Researcher: A tryptophan sits one residue from the C-terminus of our target, a DUF5675 domain-containing protein from Sphingobacteriaceae. The binder is a nanobody, numbered sequentially along its chain.

The target sequence is: MKKIRIIRITKGKNSTLSHLYFEQRFLSYLLEDRMSTKKEAGLTCIPDGNYELCLNTTAPMNVRYQQRFPTLHKGMLEVTGIPNFKGVFLHIGNNFKDTKGCPLTGHYWLKAGEDFQVCQSAFAYLQVYPILLSVLRKEGKCSLSVIDQTEGDMIWT

The starting nanobody is: QVQLQESGGGLVQAGGSLRLSCAASGRTFRLVAMGWFRQAPGKEREFVAAVRWYVDKTYYADSVKGRFTISRDNAKNTVFLQMNSLKPEDTAVYYCAGLESPLRYVSAGDLAYWGKGTQVTVSS

The predicted pose of the binder on its target:
């Protein structure tokens, strides 16, 4: 089992609502772009699969996060190993227009029309970031899986 | 932890209706689905109805299809079971239960959270 799991719970028209776990511990909600078999850069979420989380200290987003969180920020949390996708970060934002292909942290969620939003994204980020940073500083990288549980039906007995 | 509290049980004549409620509190983000099970005297606990926590997808036992309706009020973290056209065979203790694990096949043994139950008695 990968140490970090993104489990996709449900989807809207342009959005996917997911859970973020470290080992067995729920960390936050994530808002992702829509799921699609069509490859659309910046508009669809990453494919299901196994990846790694690493620190990125070179991407332009580091400048903004260093200014906003000068004592906390030590690099962006990047999902790496994604075929044909680069620059996928866990970051702050509330709706699918803010995702641009990246998962957005949230403390809770709501549905606005046909799409999900996350709420208190910065608060959630501040809870998640130190935990994942600590792991990355000790291990250099951390295994991550993305699992789609939106399409499975249930059989109750 | 998630806590579940049922209400709305009671005595009703055959053909009547009851509405059960189950309020969820605590760390409700852990829920994947909520459902109702029932246990009549001398019988095993059986599935009645369930609804997924984040979407309006519902499931019913064959014995209650068309008579019972499960619904959810997200603002109150509450699930309801509307029971119409009640029969004496529906007499049982009704339990609210919460699923935490994202399973395809779900039985009573897979539920992480249980209420204490509410008695429903249907007289003939």
């Amino acid at each position: 089992m990968k140490k970090i799991r993104i489990i996709r719970i449900t989807k809207g028209k342009n959005s996917t609502l997911s859970h973020l776990y470290f080992e067995q511990r729920f960390l936050s909600y994530l808002l992702e772009d829509r799921m699609s078999t069509k490859k659309e850069a910046g508009l669809t979420c990453i494919p299901d699969g196994n990846y790694e989380l690493c620190l990125n200290t070179t991407a332009p987003m580091n400048v903004r996060y260093q200014q906003r969180f000068p004592t906390l920020h030590k690099g962006m949390l990047e999902v790496t190993g994604i075929p044909n996708f680069k620059g996928v970060f866990l970051h702050i934002g509330n709706n699918f227009k803010d995702t641009k292909g990246c998962p957005l942290t949230g403390h809770y969620w709501l549905k606005a029309g046909e799409d999900f939003q996350v709420c208190q994204s910065a608060f959630a980020y501040l809870q998640v970031y130190p935990i994942l940073l600590s792991v990355l500083r000790k291990e250099g990288k951390c295994s991550l899986s993305v699992i789609d549980q939106t399409e499975g039906d249930m059989i109750w007995t | 932890q998630v806590q579940l509290q049922e209400s709305g049980g009671g005595l009703v004549q055959a053909g009547g209706s009851l509405r059960l409620s189950c309020a969820a509190s605590g760390r409700t983000f852990r829920l994947v689905a909520m459902g109702w099970f029932r246990q009549a005297p001398g019988k095993e606990r059986e599935f009645v109805a369930a609804v997924r926590w984040y979407v309006d997808k519902t499931y019913y036992a064959d014995s209650v299809k068309g008579r019972f309706t499960i619904s959810r009020d997200n603002a109150k973290n509450t699930v309801f079971l509307q029971m119409n056209s009640l029969k004496p065979e529906d007499t049982a203790v009704y339990y609210c239960a919460g699923l935490e694990s994202p399973l395809r096949y779900v039985s009573a043994g897979d539920l992480a959270y249980w209420g204490k139950g509410t008695q429903v008695t249907v007289s003939s």

How do they meet?

Modeller: Every structure and outcome here is computed, and none is a measured affinity. That tryptophan, Trp156, lies in the target's tail and is surrounded by the nanobody's Ala33, Phe37, Phe47, Ala50, Tyr59, Leu99, Val106 and Leu111. CDR3 forms backbone hydrogen bonds with the tail, while CDR1 and CDR2 reach the target's strands.

Researcher: I only have budget for mutants predicted to improve binding. Does L99S qualify?

Modeller: It doesn't; predicted binding goes down. Leu99 in CDR3 rests against the target's Met154 and Trp156. With serine, the complex has no reliable modelled arrangement. A small polar side chain probably leaves those hydrophobic residues poorly covered.

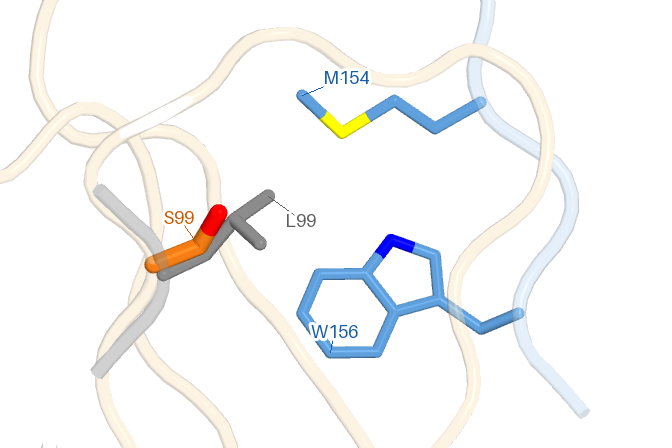
L99S beside the target's Met154 and Trp156, with the old side chain gray, the new one orange and target residues blue. Only one of the repeated predictions is pictured each time, with dashes for its possible hydrogen bonds; the text counts only contacts that most of the models share.

Researcher: Is R30N likely to gain or lose affinity?

Modeller: Likely neither; predicted affinity holds. Arg30 in CDR1 has no consistent partner, and asparagine only grazes the target's Tyr21, so little is given up or added.

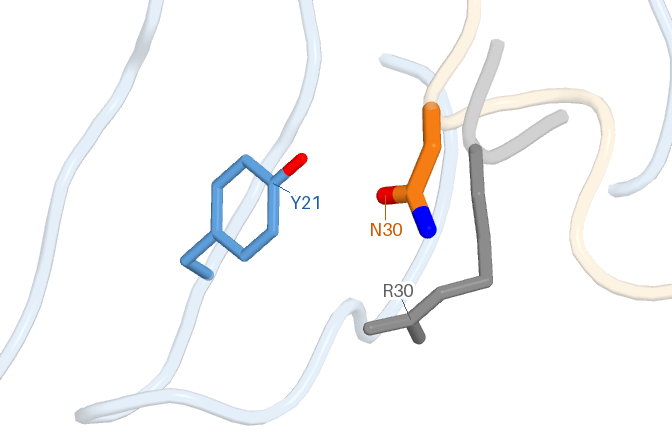
R30N with the target's Tyr21.

Researcher: What is the expected affinity change for P102F?

Modeller: None to speak of. Pro102 in CDR3 brushes the target's Gln149, whereas phenylalanine lies against its Gly152 and Met154. Meanwhile, the nanobody's Val55 loses the target's Thr10, which may offset the new packing.

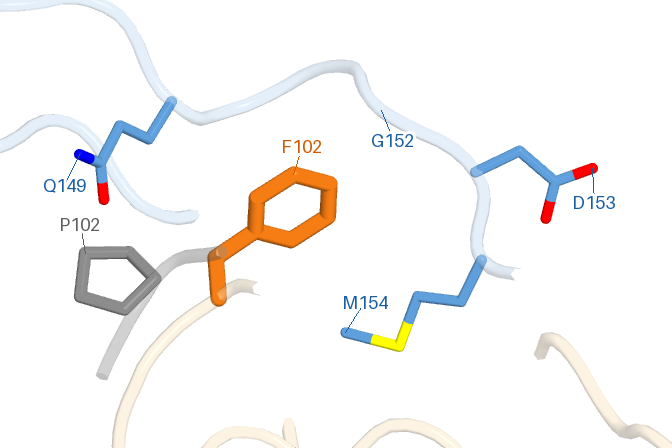
P102F with the target's Gln149, Gly152, Asp153 and Met154.

Researcher: Does L111I give the target a stronger partner?

Modeller: No, an equivalent one, by prediction. Leucine and isoleucine at this CDR3 position both touch the target's Trp156, although the nanobody's Val55 again leaves the target's Thr10. Moving the side chain's branch point seems to be tolerated.

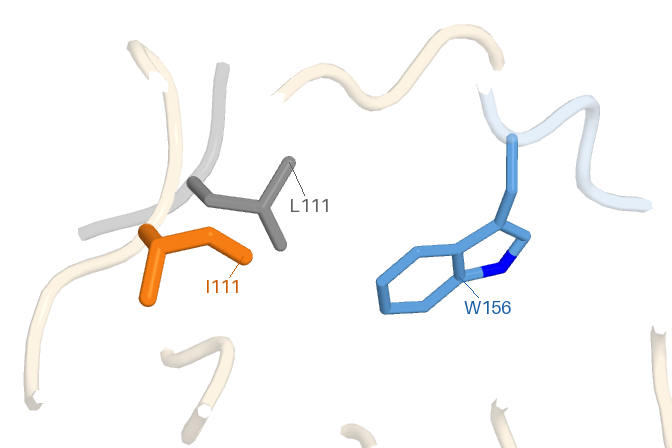
L111I beside the target's Trp156.

Researcher: Should Y105L be considered a gain-of-binding mutant?

Modeller: No, predicted binding is neutral. Tyr105 in CDR3 leans on the target's Ile155, and leucine does the same, suggesting that this contact needs no aromatic ring. The nanobody's Phe47 and Val55 lose the target's Thr157 and Thr10, respectively, with no evident net cost.

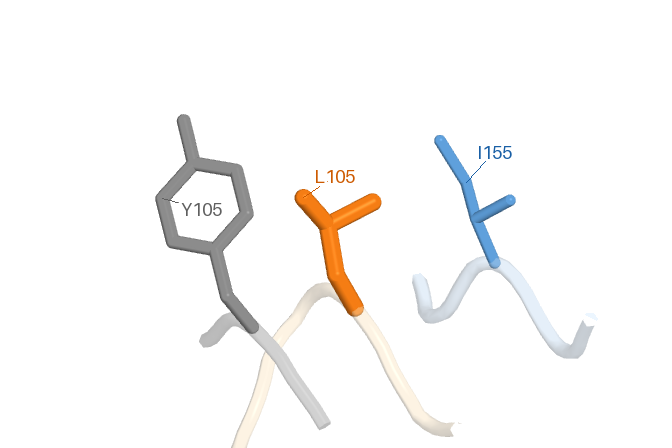
Y105L beside the target's Ile155.

Researcher: Does A50E qualify for my budget?

Modeller: It doesn't; computed binding falls. Ala50 in CDR2 sits against the target's Trp156, and the glutamate mutant has no dependable predicted placement. A longer, charged side chain would probably crowd the tryptophan and be costly to bury.

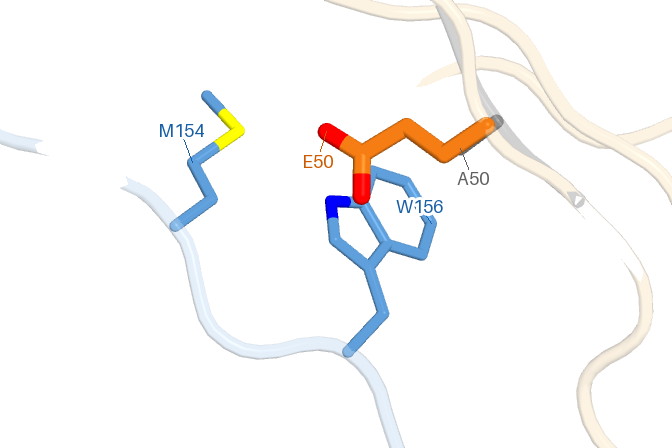
A50E with the target's Met154 and Trp156.

Researcher: Would you expect S107H to gain or lose affinity?

Modeller: Neither; predicted affinity stays level. Ser107 in CDR3 only skims the target's terminal Thr157, while histidine forms a hydrogen bond with it. At the end of a chain, such a bond may be worth little more than the bonds to water it replaces.

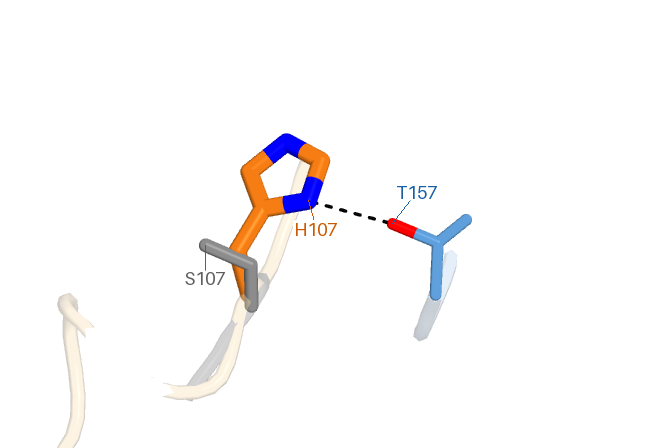
S107H beside the target's Thr157.

Researcher: What affinity change is expected for L99F?

Modeller: A decrease. The nanobody's Leu99 fits against the target's Met154 and Trp156, but phenylalanine leaves the binding mode uncertain. Since serine also does worse, the position seems to need both hydrophobic character and the right size. The starting sequence remains the best design so far.

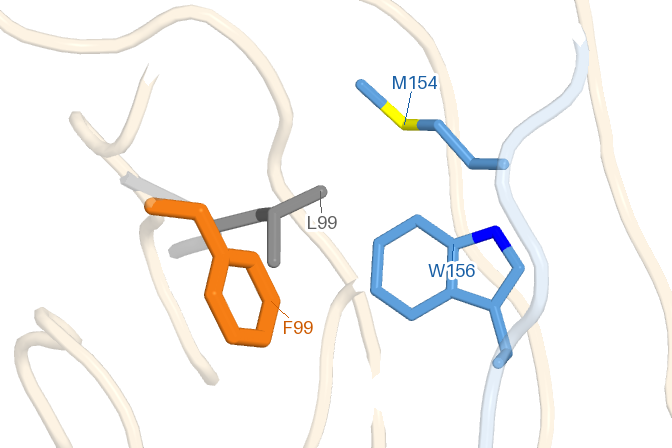
L99F with the target's Met154 and Trp156.

Researcher: Does F29H make a stronger partner than that?

Modeller: Yes, a stronger one in the prediction. Phe29 in CDR1 contacts the target's Phe26. Histidine keeps that contact and adds the target's His19, while the nanobody's Phe47 loses the target's Thr157. A smaller, polar ring may suit this partly polar strand surface. F29H is carried forward.

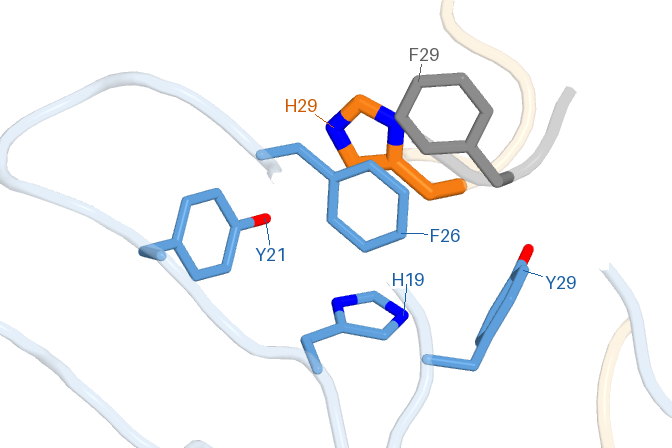
F29H with the target's His19, Tyr21, Phe26 and Tyr29.

Researcher: On that background, does L111M count as a gain-of-binding mutant?

Modeller: No, modelled binding is unchanged. Methionine takes over leucine's contact with the target's Trp156. Like isoleucine, it is nonpolar and similar in volume, which apparently suffices. Leucine stays.

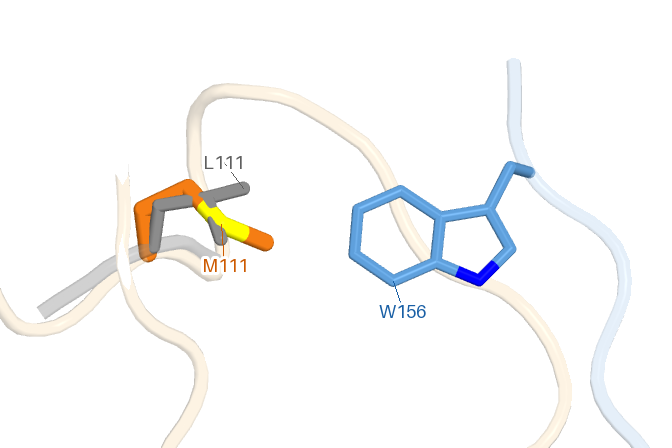
L111M beside the target's Trp156.

Researcher: Is H29D worth a place in the budget?

Modeller: It qualifies; predicted binding goes up. The nanobody's His29 touches the target's His19 and Phe26, but aspartate settles against the target's Tyr29, Tyr108 and Trp109. It makes backbone hydrogen bonds with Tyr29 and Trp109, plus a further hydrogen bond to Tyr29.

Its neighbours adjust too. The nanobody's Arg27 bonds to the backbone of the target's His107, Arg30 takes over the target's Phe26, and Phe47 regains the target's Thr157. In exchange, the nanobody's Arg52 loses a salt bridge to the target's Glu151, Tyr54 stops packing against the target's Tyr29, and Asn74 leaves the target's Trp109. The benefit plausibly comes from this reseating of CDR1. The Asp29 mutant becomes the best design so far.

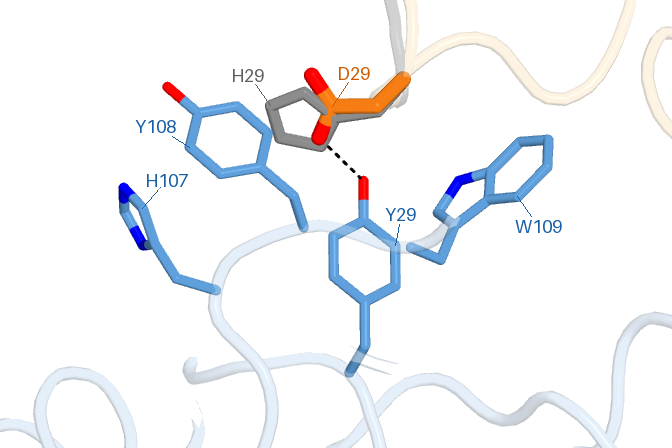
H29D with the target's Tyr29, His107, Tyr108 and Trp109.

Researcher: Is D29S likely to raise or lower affinity?

Modeller: Likely to lower it, and by a large predicted margin. The nanobody's Asp29 holds the target's Tyr29, Tyr108 and Trp109, while the serine mutant yields no trustworthy complex. Serine is shorter and uncharged, and presumably cannot sustain that network.

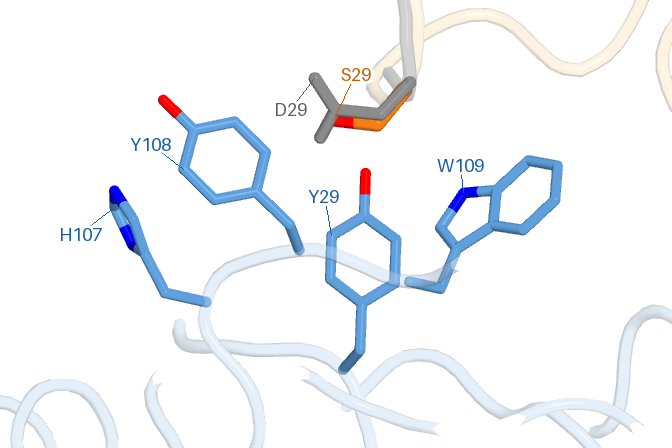
D29S with the target's Tyr29, His107, Tyr108 and Trp109.

Researcher: What change in affinity do you expect from S101I?

Modeller: A decrease. Serine and isoleucine at this CDR3 position both make only glancing contact with the target's Tyr21, so the local contacts don't explain it. The nanobody's Leu99 does lose the target's Trp156, hinting that the bulkier residue disturbs the loop.

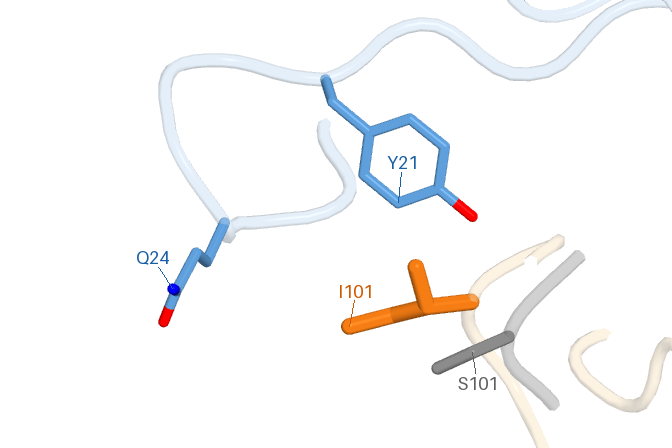
S101I with the target's Tyr21 and Gln24.

Researcher: Does L111F give a stronger partner than the best design so far?

Modeller: No, a much weaker one in the prediction. Phenylalanine still touches the target's Trp156, as leucine does, but the nanobody's Ala33 and Phe37 lose that tryptophan, and its Asp29 loses the backbone bond to the target's Trp109. The nanobody's Val106 adds packing with the target's Met154 and a backbone hydrogen bond to Thr157, evidently too little to compensate. Given that isoleucine and methionine are tolerated, the rigid ring probably pushes the tryptophan out of position.

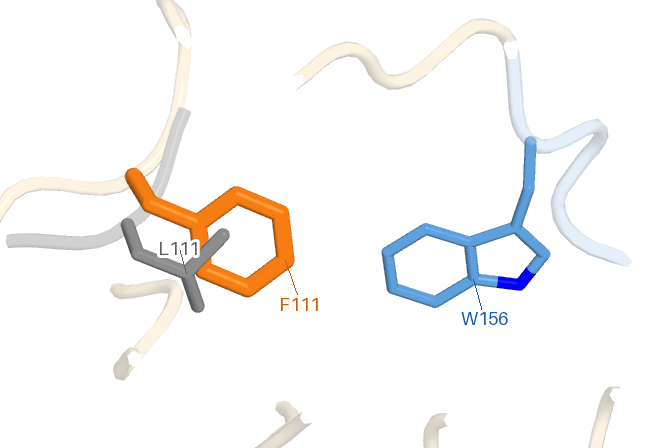
L111F beside the target's Trp156.

Researcher: Should D29N be classed as a gain-of-binding mutant?

Modeller: No, it loses a great deal of predicted binding. Asparagine keeps aspartate's backbone bond to the target's Tyr29 and still packs against Tyr29 and Trp109. It loses the other Tyr29 hydrogen bond, the backbone bond to Trp109 and the contact with Tyr108. The nanobody's Arg27 also lets go of the target's His107. As the two side chains are so alike in shape, aspartate's charge or its pair of acceptor oxygens probably matters.

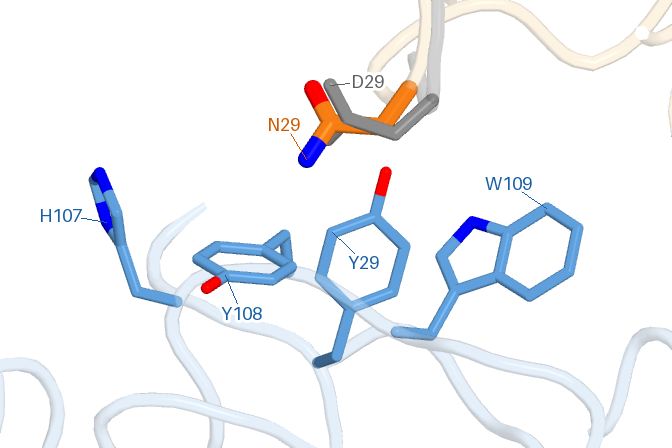
D29N with the target's Tyr29, His107, Tyr108 and Trp109.

Researcher: Does Y59F meet my budget rule?

Modeller: It does; predicted binding rises. Tyr59 in CDR2 forms hydrogen bonds with the target's Asp153 and the backbone of Met154, and packs against Met154 and Trp156. Phenylalanine gives up both bonds but packs against all three residues.

The nanobody's Arg52 trades its hydrogen bond to the target's Gly152 for packing, and Lys57 also reaches Gly152. The nanobody's Tyr54 and Leu99 lose the target's Leu17 and Trp156, respectively. These changes don't fully explain the gain, though removing the hydroxyl may let the tail settle more comfortably. Y59F is kept.

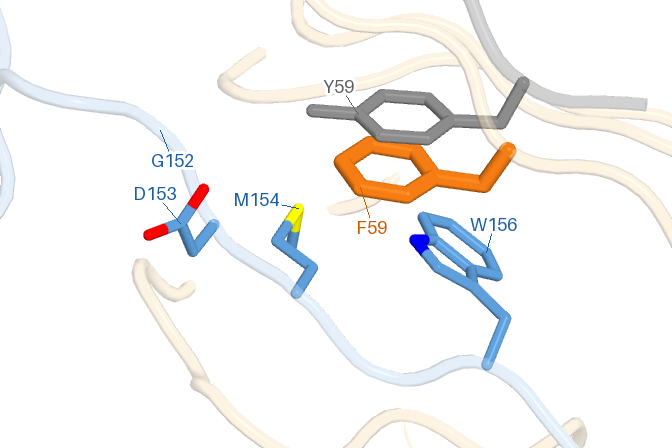
Y59F with the target's Gly152, Asp153, Met154 and Trp156.

Researcher: Which design is best overall?

Modeller: The one carrying F29D, reached through histidine, and Y59F. It is predicted to bind far better than the start, with a confidently modelled interface.

Its sequence is: QVQLQESGGGLVQAGGSLRLSCAASGRTDRLVAMGWFRQAPGKEREFVAAVRWYVDKTFYADSVKGRFTISRDNAKNTVFLQMNSLKPEDTAVYYCAGLESPLRYVSAGDLAYWGKGTQVTVSS

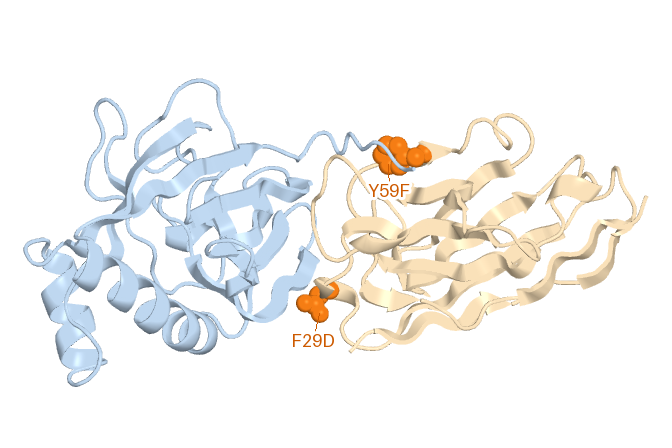
The whole final complex, with the target pale blue, the nanobody pale orange and the side chains that differ from the start as orange spheres.

Researcher: So what does this target want from a binder?

Modeller: The predictions favor a close-fitting hydrophobic pocket for the target's Trp156, lined by the nanobody's Ala33, Phe37, Phe47, Ala50, Phe59, Val106 and Leu111. The backbones of its Arg104 and Val106 secure the same tail through hydrogen bonds. Nanobody position 59 prefers phenylalanine to tyrosine, and 111 accepts leucine, isoleucine or methionine. Position 99 does best with leucine among the residues tried, even though it no longer contacts Trp156 in the final model.

They also favor aspartate at nanobody position 29, set against the target's Tyr29, Tyr108 and Trp109, with the nanobody's Arg27 bonding to the target's His107 backbone.

On the nanobody, they argue against serine or asparagine in place of that aspartate, glutamate at 50, serine at 99, phenylalanine at 99 or 111, and isoleucine at 101. The mutations tried at 30, 102, 105 and 107 make little predicted difference, even when they add a contact.